Shaping a nanobody against a sigma factor domain protein

The target was the RNA polymerase sigma factor 70 region 4 type 2 domain-containing protein from Candidatus Woesearchaeota.

Target sequence: MGKKRKNSTNQRSELLRFLQKTYQITQEDLLILQKEKEKEKIEHQSHYIPVSIFAQSPLSSLEAITCFLRDIKNLKFADMEKILGRDQRVLSTTYRNAKKKHPSSIKTSKTRYYFPCHLISNKKLSVLENIVFYLKKEYKLSNSKIALELNKDPRTVWTVLNRIKQKENKK

Starting nanobody, numbered sequentially along the chain: QVQLVESGGGLVQAGDSLRLSCAASGRTSLILSMGWFRQAPGKERERVASINIYNGITDYADSVKGRFTISRDNAKRTLYLQMNTLKPEDTAVYYCAAKVWVEGDYWGQGTQVTVSS

The two are predicted to dock like this:
């Protein structure tokens, strides 16, 4: 929900101006772009996850992802296996354990930050490390802003980023 | 690893159109974005266009807005740059690039585009 927001005056205004100019040139080019976007979704079946779900104790990051995909996006565990690179029986167990800790549906709140969950298929990083690294590199957030969005101590974020650096230096 | 191979460059006249292709191979599932860059002789390499792979949001340099269109065919793992109304100022080596999650940037070897008056 936060991907094409109009509240950022410099970024959203430029995008809007660009779309208006392109639209006047050709409707067929816009249709071609929409079809290419649909094809990309088919090959990369990943869902954007609002990072606010990771701030909900007592769930782990993987538990939060699993619950969101199951309860909010209504995916089968077999579909989640393809997206996340994890065995569907492990995901089913993760879901059951999460529902024991948090029986109600996972709550989503409005946020500008979304995480493409297929990135956790990179198992060189832990699930939390993938999330923190993404917020740092792709949104260029400060450590304190990441900590705020994830409801974590800033020293925890610093520790996670340092572990990622150590992993990048190893072969 | 990701390998990128460009094609479709050549010599054309001002006003002509040209379509560049970039075939991606290897571990492409973790590509976050792809783009086209160009470098004219004696100039710094500049971004021409980019596309975010999973949400399709595109971005263009001001000098090419309205003339160039970036697109991708996921089934063929191919990135395209449609270049319309070419100008001599568009003469450059065009490079395909991919930002790969955790691994960093990958580049193709480039394809020459020459636009004569």
């Amino acid at each position: 929900m936060g991907k094409k927001r109009k509240n950022s005056t410099n970024q959203r205004s430029e995008l809007l101006r660009f779309l208006q100019k392109t639209y006047q040139i050709t409707q067929e080019d816009l249709l071609i772009l929409q079809k290419e976007k649909e094809k990309e979704k088919i090959e990369h079946q990943s869902h954007y996850i609002p990072v606010s779900i990771f701030a909900q104790s007592p769930l782990s990051s993987l538990e939060a992802i699993t619950c969101f995909l199951r309860d909010i996006k209504n995916l089968k565990f077999a579909d989640m296996e393809k997206i996340l690179g994890r065995d569907q029986r492990v995901l089913s167990t993760t879901y059951r354990n999460a529902k024991k800790k948090h029986p109600s549906s996972i709550k989503t709140s409005k946020t500008r930050y979304y995480f493409p969950c297929h990135l956790i298929s990179n198992k060189k990083l832990s699930v939390l490390e993938n999330i923190v690294f993404y917020l740092k590199k792709e949104y260029k957030l400060s450590n304190s802003k990441i900590a705020l969005e994830l409801n974590k101590d800033p020293r925890t974020v610093w520790t996670v980023l340092n572990r990622i650096k150590q992993k990048e230096n190893k072969k | 690893q990701v390998q990128l191979v460009e094609s479709g460059g050549g010599l054309v006249q001002a006003g002509d159109s040209l379509r560049l292709s970039c075939a991606a191979s290897g571990r492409t599932s973790l590509i976050l974005s792809m783009g086209w860059f160009r470098q004219a002789p004696g100039k710094e390499r500049e971004r021409v266009a980019s596309i975010n792979i999973y949400n399709g949001i595109t971005d263009y340099a001001d000098s090419v807005k309205g003339r160039f269109t970036i697109s991708r065919d996921n089934a063929k793992r191919t990135l395209y740059l449609q270049m319309n109304t070419l100008k001599p100022e568009d003469t450059a080596v065009y490079y395909c690039a991919a930002k790969v999650w955790v691994e960093g940037d990958y580049w193709g070897q480039g394809t020459q585009v020459t636009v004569s008056s």

All structures and binding outcomes here came from computational predictions, and none was checked by experiment.

The first variant carried Gly56→Lys in the nanobody's CDR2, and predicted binding was essentially unchanged. The substitution put a long, positively charged side chain where there had been none. Neither the starting sequence nor the variant could be placed reliably on the target, so the start remained the parent sequence.

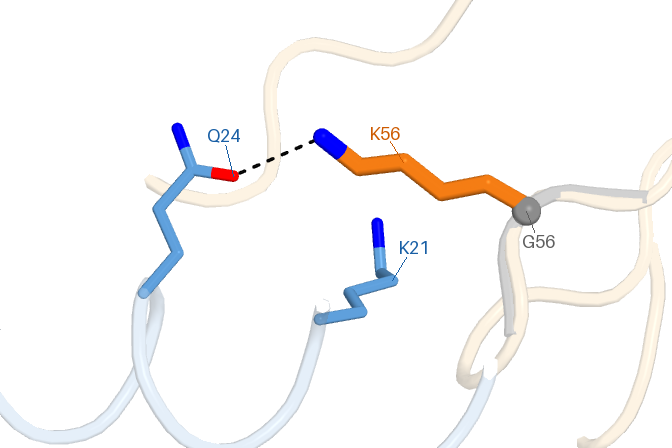
Gly56→Lys near target Lys21 and Gln24, with the old binder laid onto the new pose, the old residue in gray, the new one in orange and target residues in blue. Dashes in these pictures mark polar contacts in a single prediction; the text follows the consensus of the predictions, so the two can differ.

Next came Trp101→Phe with Val102→Leu in CDR3, and predicted affinity decreased. The pair shrank one aromatic side chain, removing its hydrogen-bond donor, and lengthened its aliphatic neighbor. With the binding orientation still uncertain, the loss could not be traced to a contact or to either substitution.

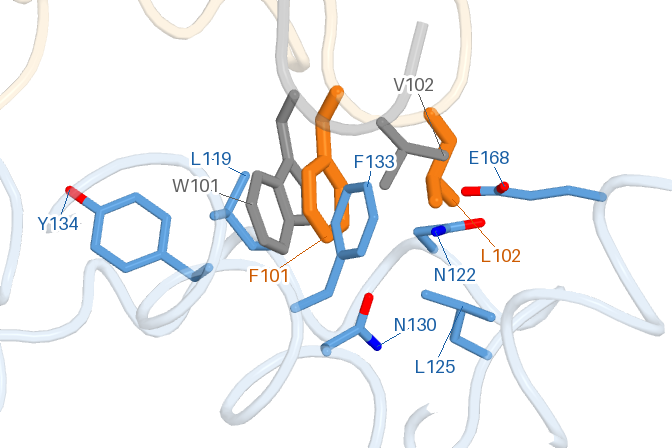
Trp101→Phe and Val102→Leu, with target residues including Leu119, Leu125, Phe133 and Tyr134.

Combining Thr58→Val in CDR2 with Lys99→Arg in CDR3 left predicted affinity about where it had been. Val58 found no consistent partner, while Arg99 formed a salt bridge with the target's Glu138. Arginine is well suited to pairing with a carboxylate, but the bridge brought no net advantage here, and neither substitution was kept.

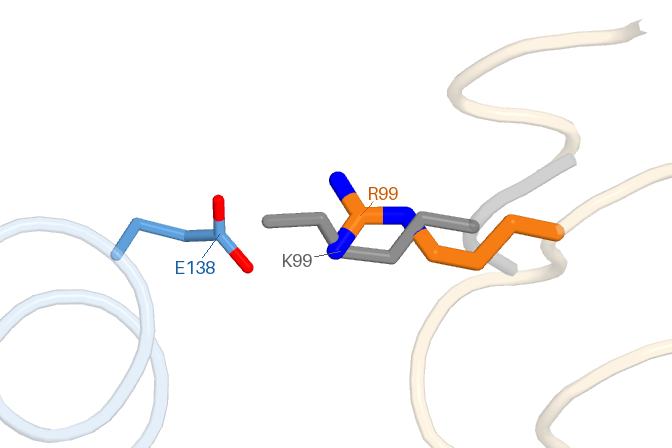
Lys99→Arg, shown with target Glu138.

With Ile53→Val and Asn55→Phe, both in CDR2, the modelled interaction again held roughly level. One side chain lost a carbon, and the other exchanged a polar amide for an aromatic ring. Such a ring can be valuable when it has somewhere to lie, but no dependable placement emerged.

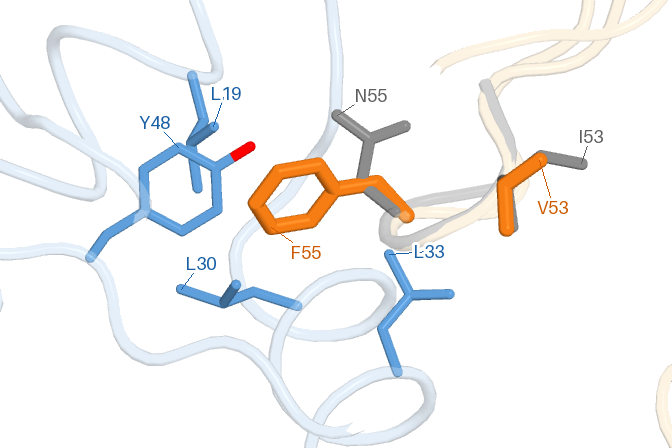
Asn55→Phe and Ile53→Val with the target's Leu19, Leu30, Leu33 and Tyr48, the old binder laid onto the new pose.

The following variant joined Asn55→Ile and Gly56→Asn in CDR2 to Val102→Asp in CDR3. Predicted affinity fell. Replacing glycine restricts a loop's backbone, and an aspartate is costly to bury, so there was more than one possible cause. The modelled complex was too uncertain to decide among them.

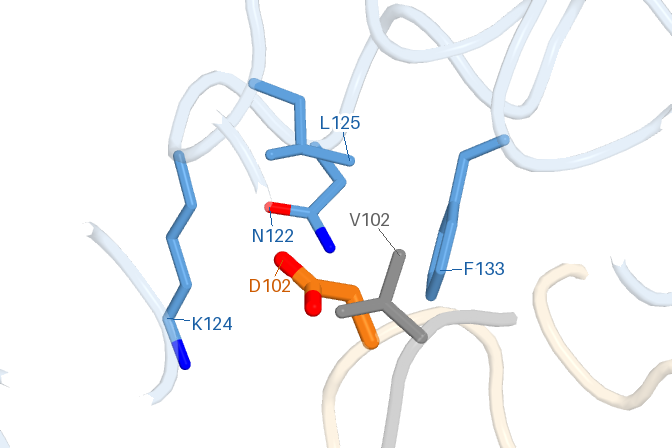
Val102→Asp, shown with target Asn122, Lys124, Leu125 and Phe133.

Asn52→Asp together with Asn55→Asp reduced predicted binding. These substitutions nearly preserved the shapes of the CDR2 side chains while making both negative. That pointed to charge or altered hydrogen bonding as a possible cause, although no reliable contacts were available to test the idea.

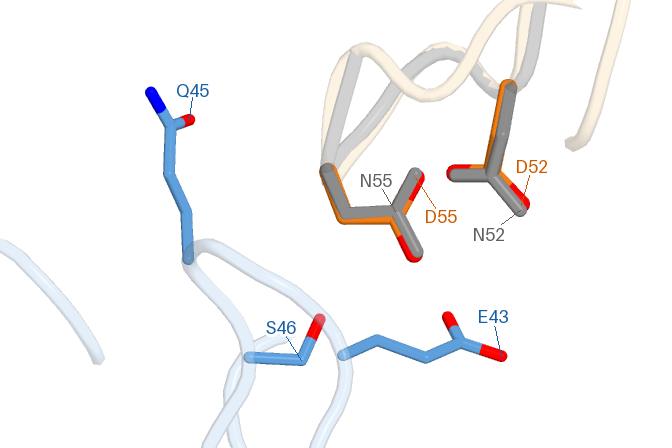
Asn55→Asp and Asn52→Asp with target Glu43, Gln45 and Ser46, the old binder laid onto the new pose.

Ser29→Asp in CDR1, accompanied by Asn52→Tyr and Gly56→Val in CDR2, made little difference to predicted affinity. The variant added a charge, an aromatic ring and a branched side chain, yet its position on the target stayed unresolved. The parent sequence was retained.

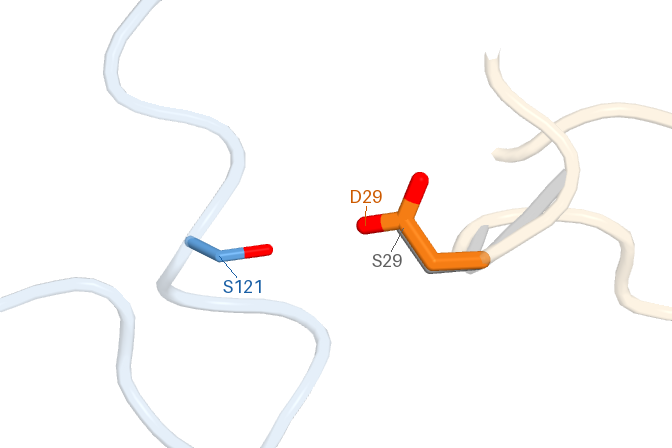
Ser29→Asp near target Ser121, with the old binder laid onto the new pose.

When Trp101→Thr was made on its own, the modelled interaction got weaker. A large indole in CDR3 had given way to a small polar side chain. Although neither model supplied trustworthy contacts, this single substitution suggested that the tryptophan offered something threonine could not, perhaps its broad nonpolar surface.

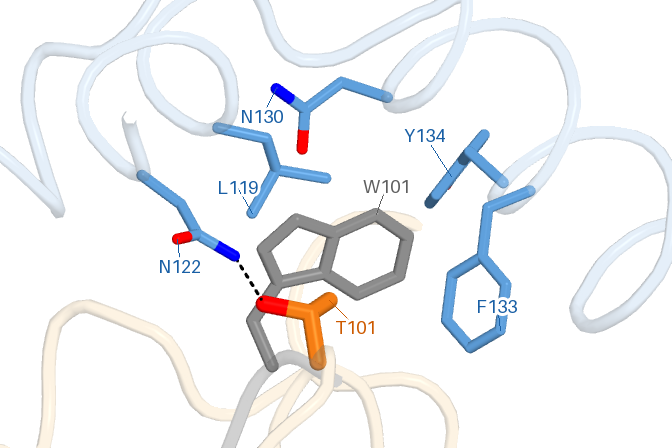
Trp101→Thr, shown with target Leu119, Asn122, Asn130, Phe133 and Tyr134.

Another single substitution, Ile53→Leu, left predicted binding about the same. It moved the branch point of a CDR2 side chain without changing its size or nonpolar character. The nanobody still had no well-defined orientation, and Ile53 stayed.

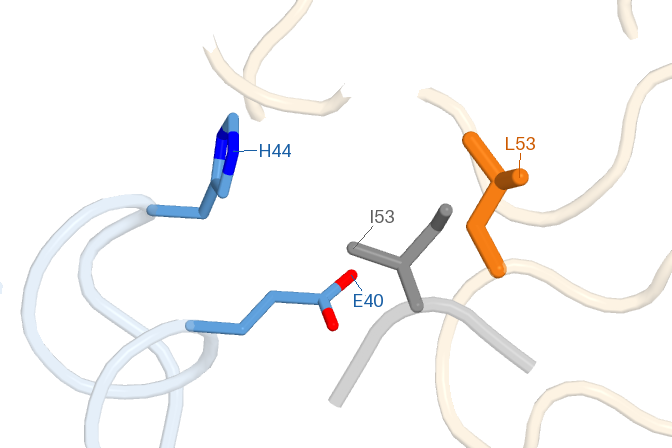
Ile53→Leu, shown with target Glu40 and His44.

Asn55→Trp was then paired with Trp101→Phe, and predicted affinity decreased. In effect, CDR2 gained a tryptophan as CDR3 lost one. The placement was too doubtful to explain the result, but every variant so far that replaced Trp101 had fared worse than its parent.

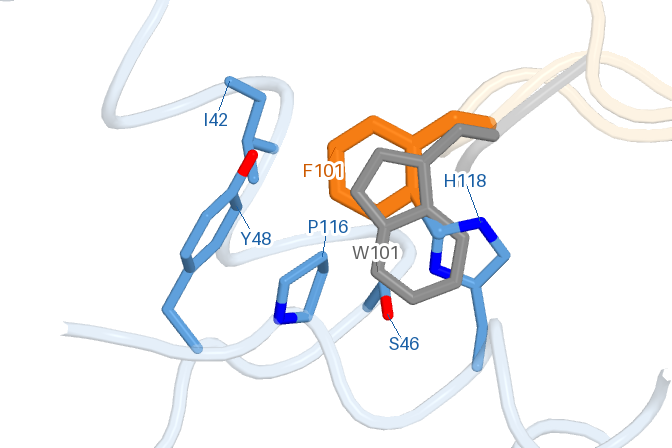
Trp101→Phe with target Ile42, Ser46, Tyr48, Pro116 and His118, the old binder laid onto the new pose.

The next variant combined Gly56→Lys with Val102→Phe, and predicted affinity rose. The nanobody now took up a defined position. In CDR3, Phe102 lay against the target's Asn122, Lys124, Leu125, Phe133, Lys167 and Glu168, whereas Lys56 in CDR2 only grazed target Glu36.

The leucine, the phenylalanine and the hydrocarbon stems of the charged residues offered a surface that suited an aromatic ring. Since Gly56→Lys alone had changed little, Phe102 was the likelier source of the gain, though the two might have cooperated. Both substitutions passed into the new parent sequence.

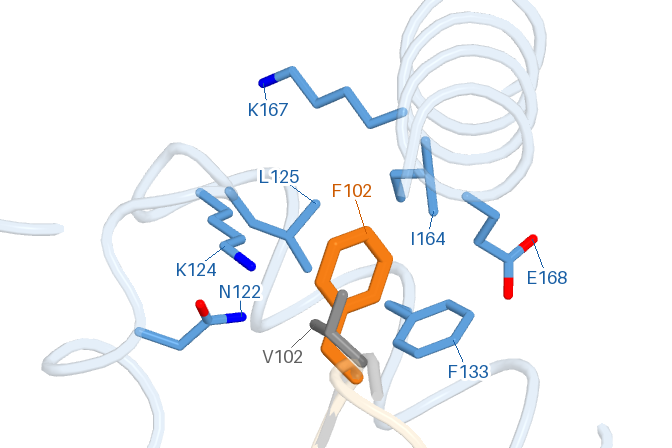
Val102→Phe, shown with target residues including Lys124, Leu125, Phe133, Lys167 and Glu168.

On that background, Leu30→Val in CDR1 improved predicted binding. Leu30 had rested against the target's His118, Leu119 and Asn122, and the shorter valine met Ser121 and Asn122 as the nanobody shifted. Hydrogen bonds were lost elsewhere: from binder Arg27 to the backbone of target Ser121, and from binder Tyr54 and the Ser29 backbone to target His118.

The contacts alone did not account for the gain. Perhaps the smaller side chain let the whole nanobody seat more comfortably. Val30 joined the parent sequence.

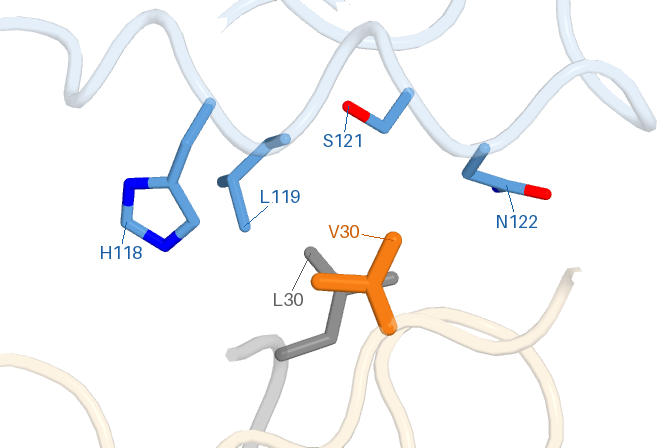
Leu30→Val, shown with target His118, Leu119, Ser121 and Asn122.

Then came the reversion Phe102→Val, and predicted affinity fell sharply. The ring had been nestled among the target's Lys124, Leu125, Phe133, Lys167 and Glu168. With valine in its place, the nanobody lost its defined position, even though Lys56 and Val30 remained. This isolated the importance of Phe102, whose broad ring presumably covered a surface that valine could not span.

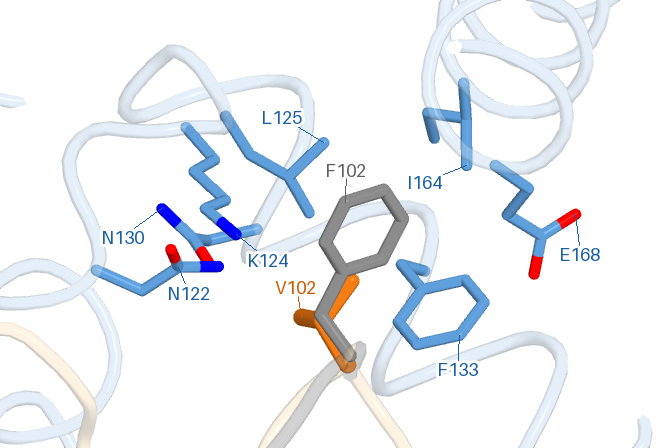
Phe102→Val with target residues including Lys124, Leu125, Phe133 and Glu168, the variant laid onto the earlier design's pose.

With Leu32→His in CDR1, Thr58→Val in CDR2 and Phe102→Ile in CDR3, the modelled interaction became much weaker. In the parent, Leu32 had only brushed target Leu119, and Thr58 had no regular partner. The variant could not be positioned with any certainty. Losing the ring against target Leu125 and Phe133 was a plausible cause, given the reversion, but the other substitutions might also have contributed.

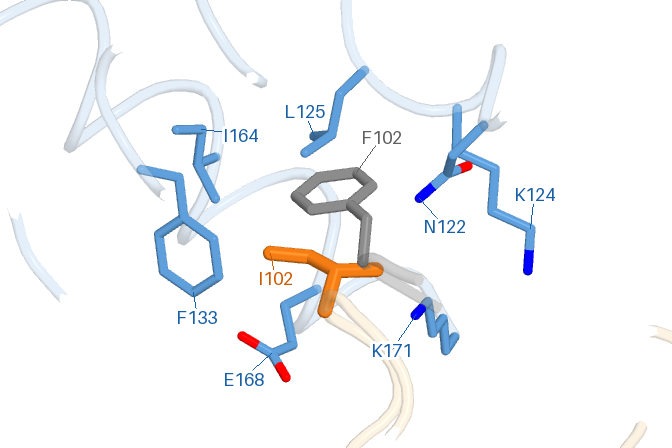
Phe102→Ile, shown with target residues including Lys124, Leu125, Phe133 and Glu168.

The set Val30→Ile, Trp101→Tyr and Phe102→Leu greatly reduced predicted binding. The parent's Trp101 had packed against the target's Leu119, Asn122, Phe133 and Tyr134 and made a hydrogen bond to Asn130. Tyrosine has a smaller ring system and a differently placed donor, while leucine at 102 lacks a flat aromatic face. The variant had no settled orientation, and with Val30 also enlarged, no one substitution could be blamed. The parent sequence stood.

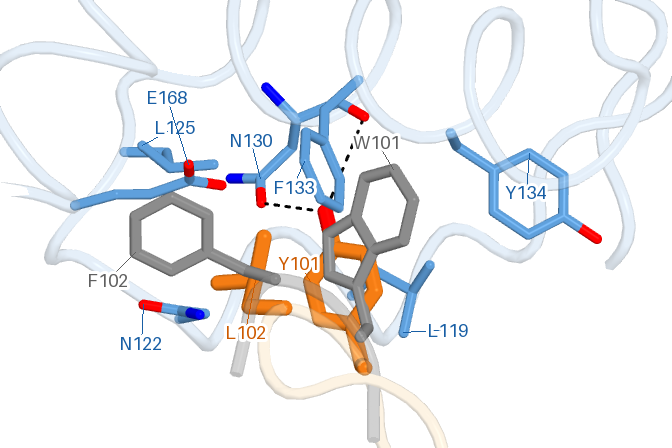
Trp101→Tyr and Phe102→Leu, shown with target residues including Leu119, Leu125, Asn130, Phe133 and Tyr134.

Leu32→Trp, made alone in CDR1, caused a large decrease in predicted affinity. The leucine had made only a glancing contact with target Leu119, yet with tryptophan there the complex was no longer well defined. The indole may have crowded the interface or disturbed the nanobody's own loops. A lightly contacting residue evidently did not guarantee room for a larger one, and Leu32 was kept.

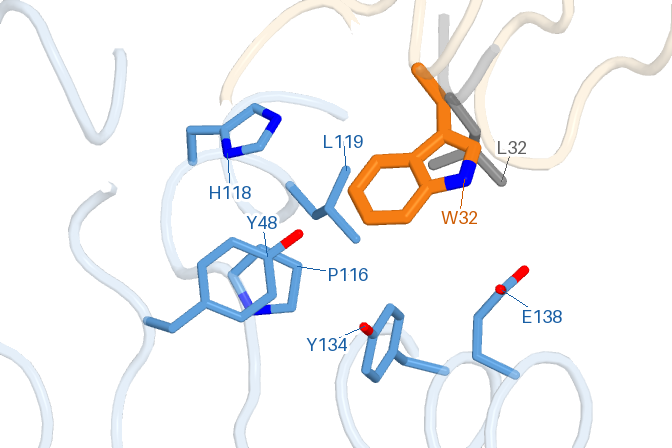
Leu32→Trp, shown with target residues including Tyr48, His118, Leu119 and Tyr134.

Thr28→Ser in CDR1 was combined with Asn55→Val and Ile57→Asp in CDR2, and predicted affinity increased. Asn55 had lacked a steady partner, but Val55 packed against the target's Glu38 and Lys41, probably along their nonpolar stems. Ser28 lightly touched target Ser121, as threonine had, and also Asn122. Position 57 made no lasting contact before or after.

The nanobody shifted again, and new backbone-to-backbone hydrogen bonds joined binder Tyr54 to target Glu43 and binder Lys56 to target Lys41. This closer engagement of CDR2 plausibly explained the gain, although the substitutions were never separated. All three were carried forward.

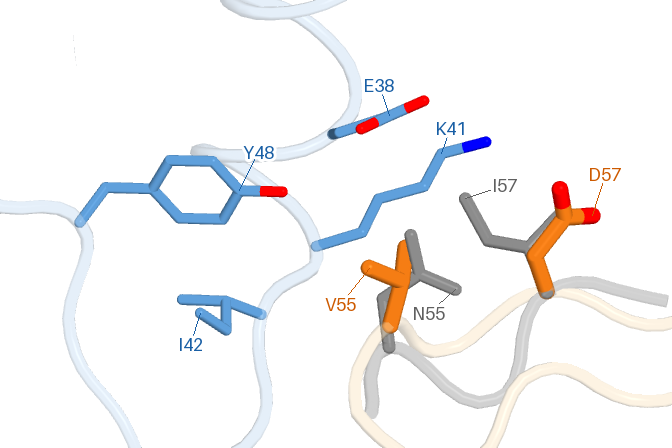
Asn55→Val and Ile57→Asp, shown with target Glu38, Lys41, Ile42 and Tyr48.

That variant was the best overall, with a confidently modelled interface and far stronger predicted binding than the start. It carried Thr28→Ser, Leu30→Val, Asn55→Val, Gly56→Lys, Ile57→Asp and Val102→Phe.

Final nanobody sequence: QVQLVESGGGLVQAGDSLRLSCAASGRSSVILSMGWFRQAPGKERERVASINIYVKDTDYADSVKGRFTISRDNAKRTLYLQMNTLKPEDTAVYYCAAKVWFEGDYWGQGTQVTVSS

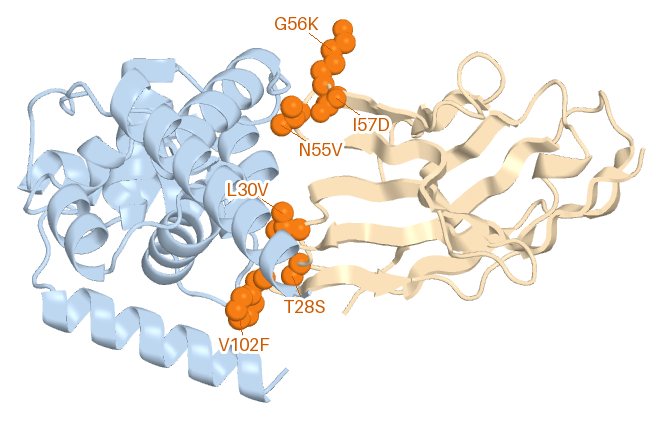
The whole final complex, with the target in pale blue, the binder in pale orange and the side chains that differ from the start as orange spheres.

What the predictions favored most on this target was a pair of large aromatic side chains in CDR3, meeting on target Phe133. Binder Trp101 covered the target's Leu119, Asn122 and Tyr134 and hydrogen-bonded to Asn130. Binder Phe102 lay among the target's Lys124, Leu125, Lys167 and Glu168, with its backbone hydrogen-bonded to Lys171. Next to them, the acidic binder residue Glu103 formed a salt bridge with target Lys124, though its contribution was never tested.

Around that core, the models favored compact side chains: valine at binder position 30, against target Ser121 and Asn122, and, less certainly, valine at 55, against target Glu38 and Lys41. CDR2 was also held through the backbone of residues 54 and 56, with the Tyr54 ring on target His118. Nonpolar substitutions at 55 had accompanied no gain before Phe102 was present, so that position probably depended on an anchored CDR3.

The predictions argued against replacing Trp101 with anything smaller, trading Phe102 for an aliphatic residue, or putting a bulky tryptophan at 32. Paired aspartates at 52 and 55 were also disfavored in the starting sequence. The preferred binder kept both CDR3 aromatics on the target's Phe133 patch and used modest side chains in CDR1 and CDR2 to fit around them.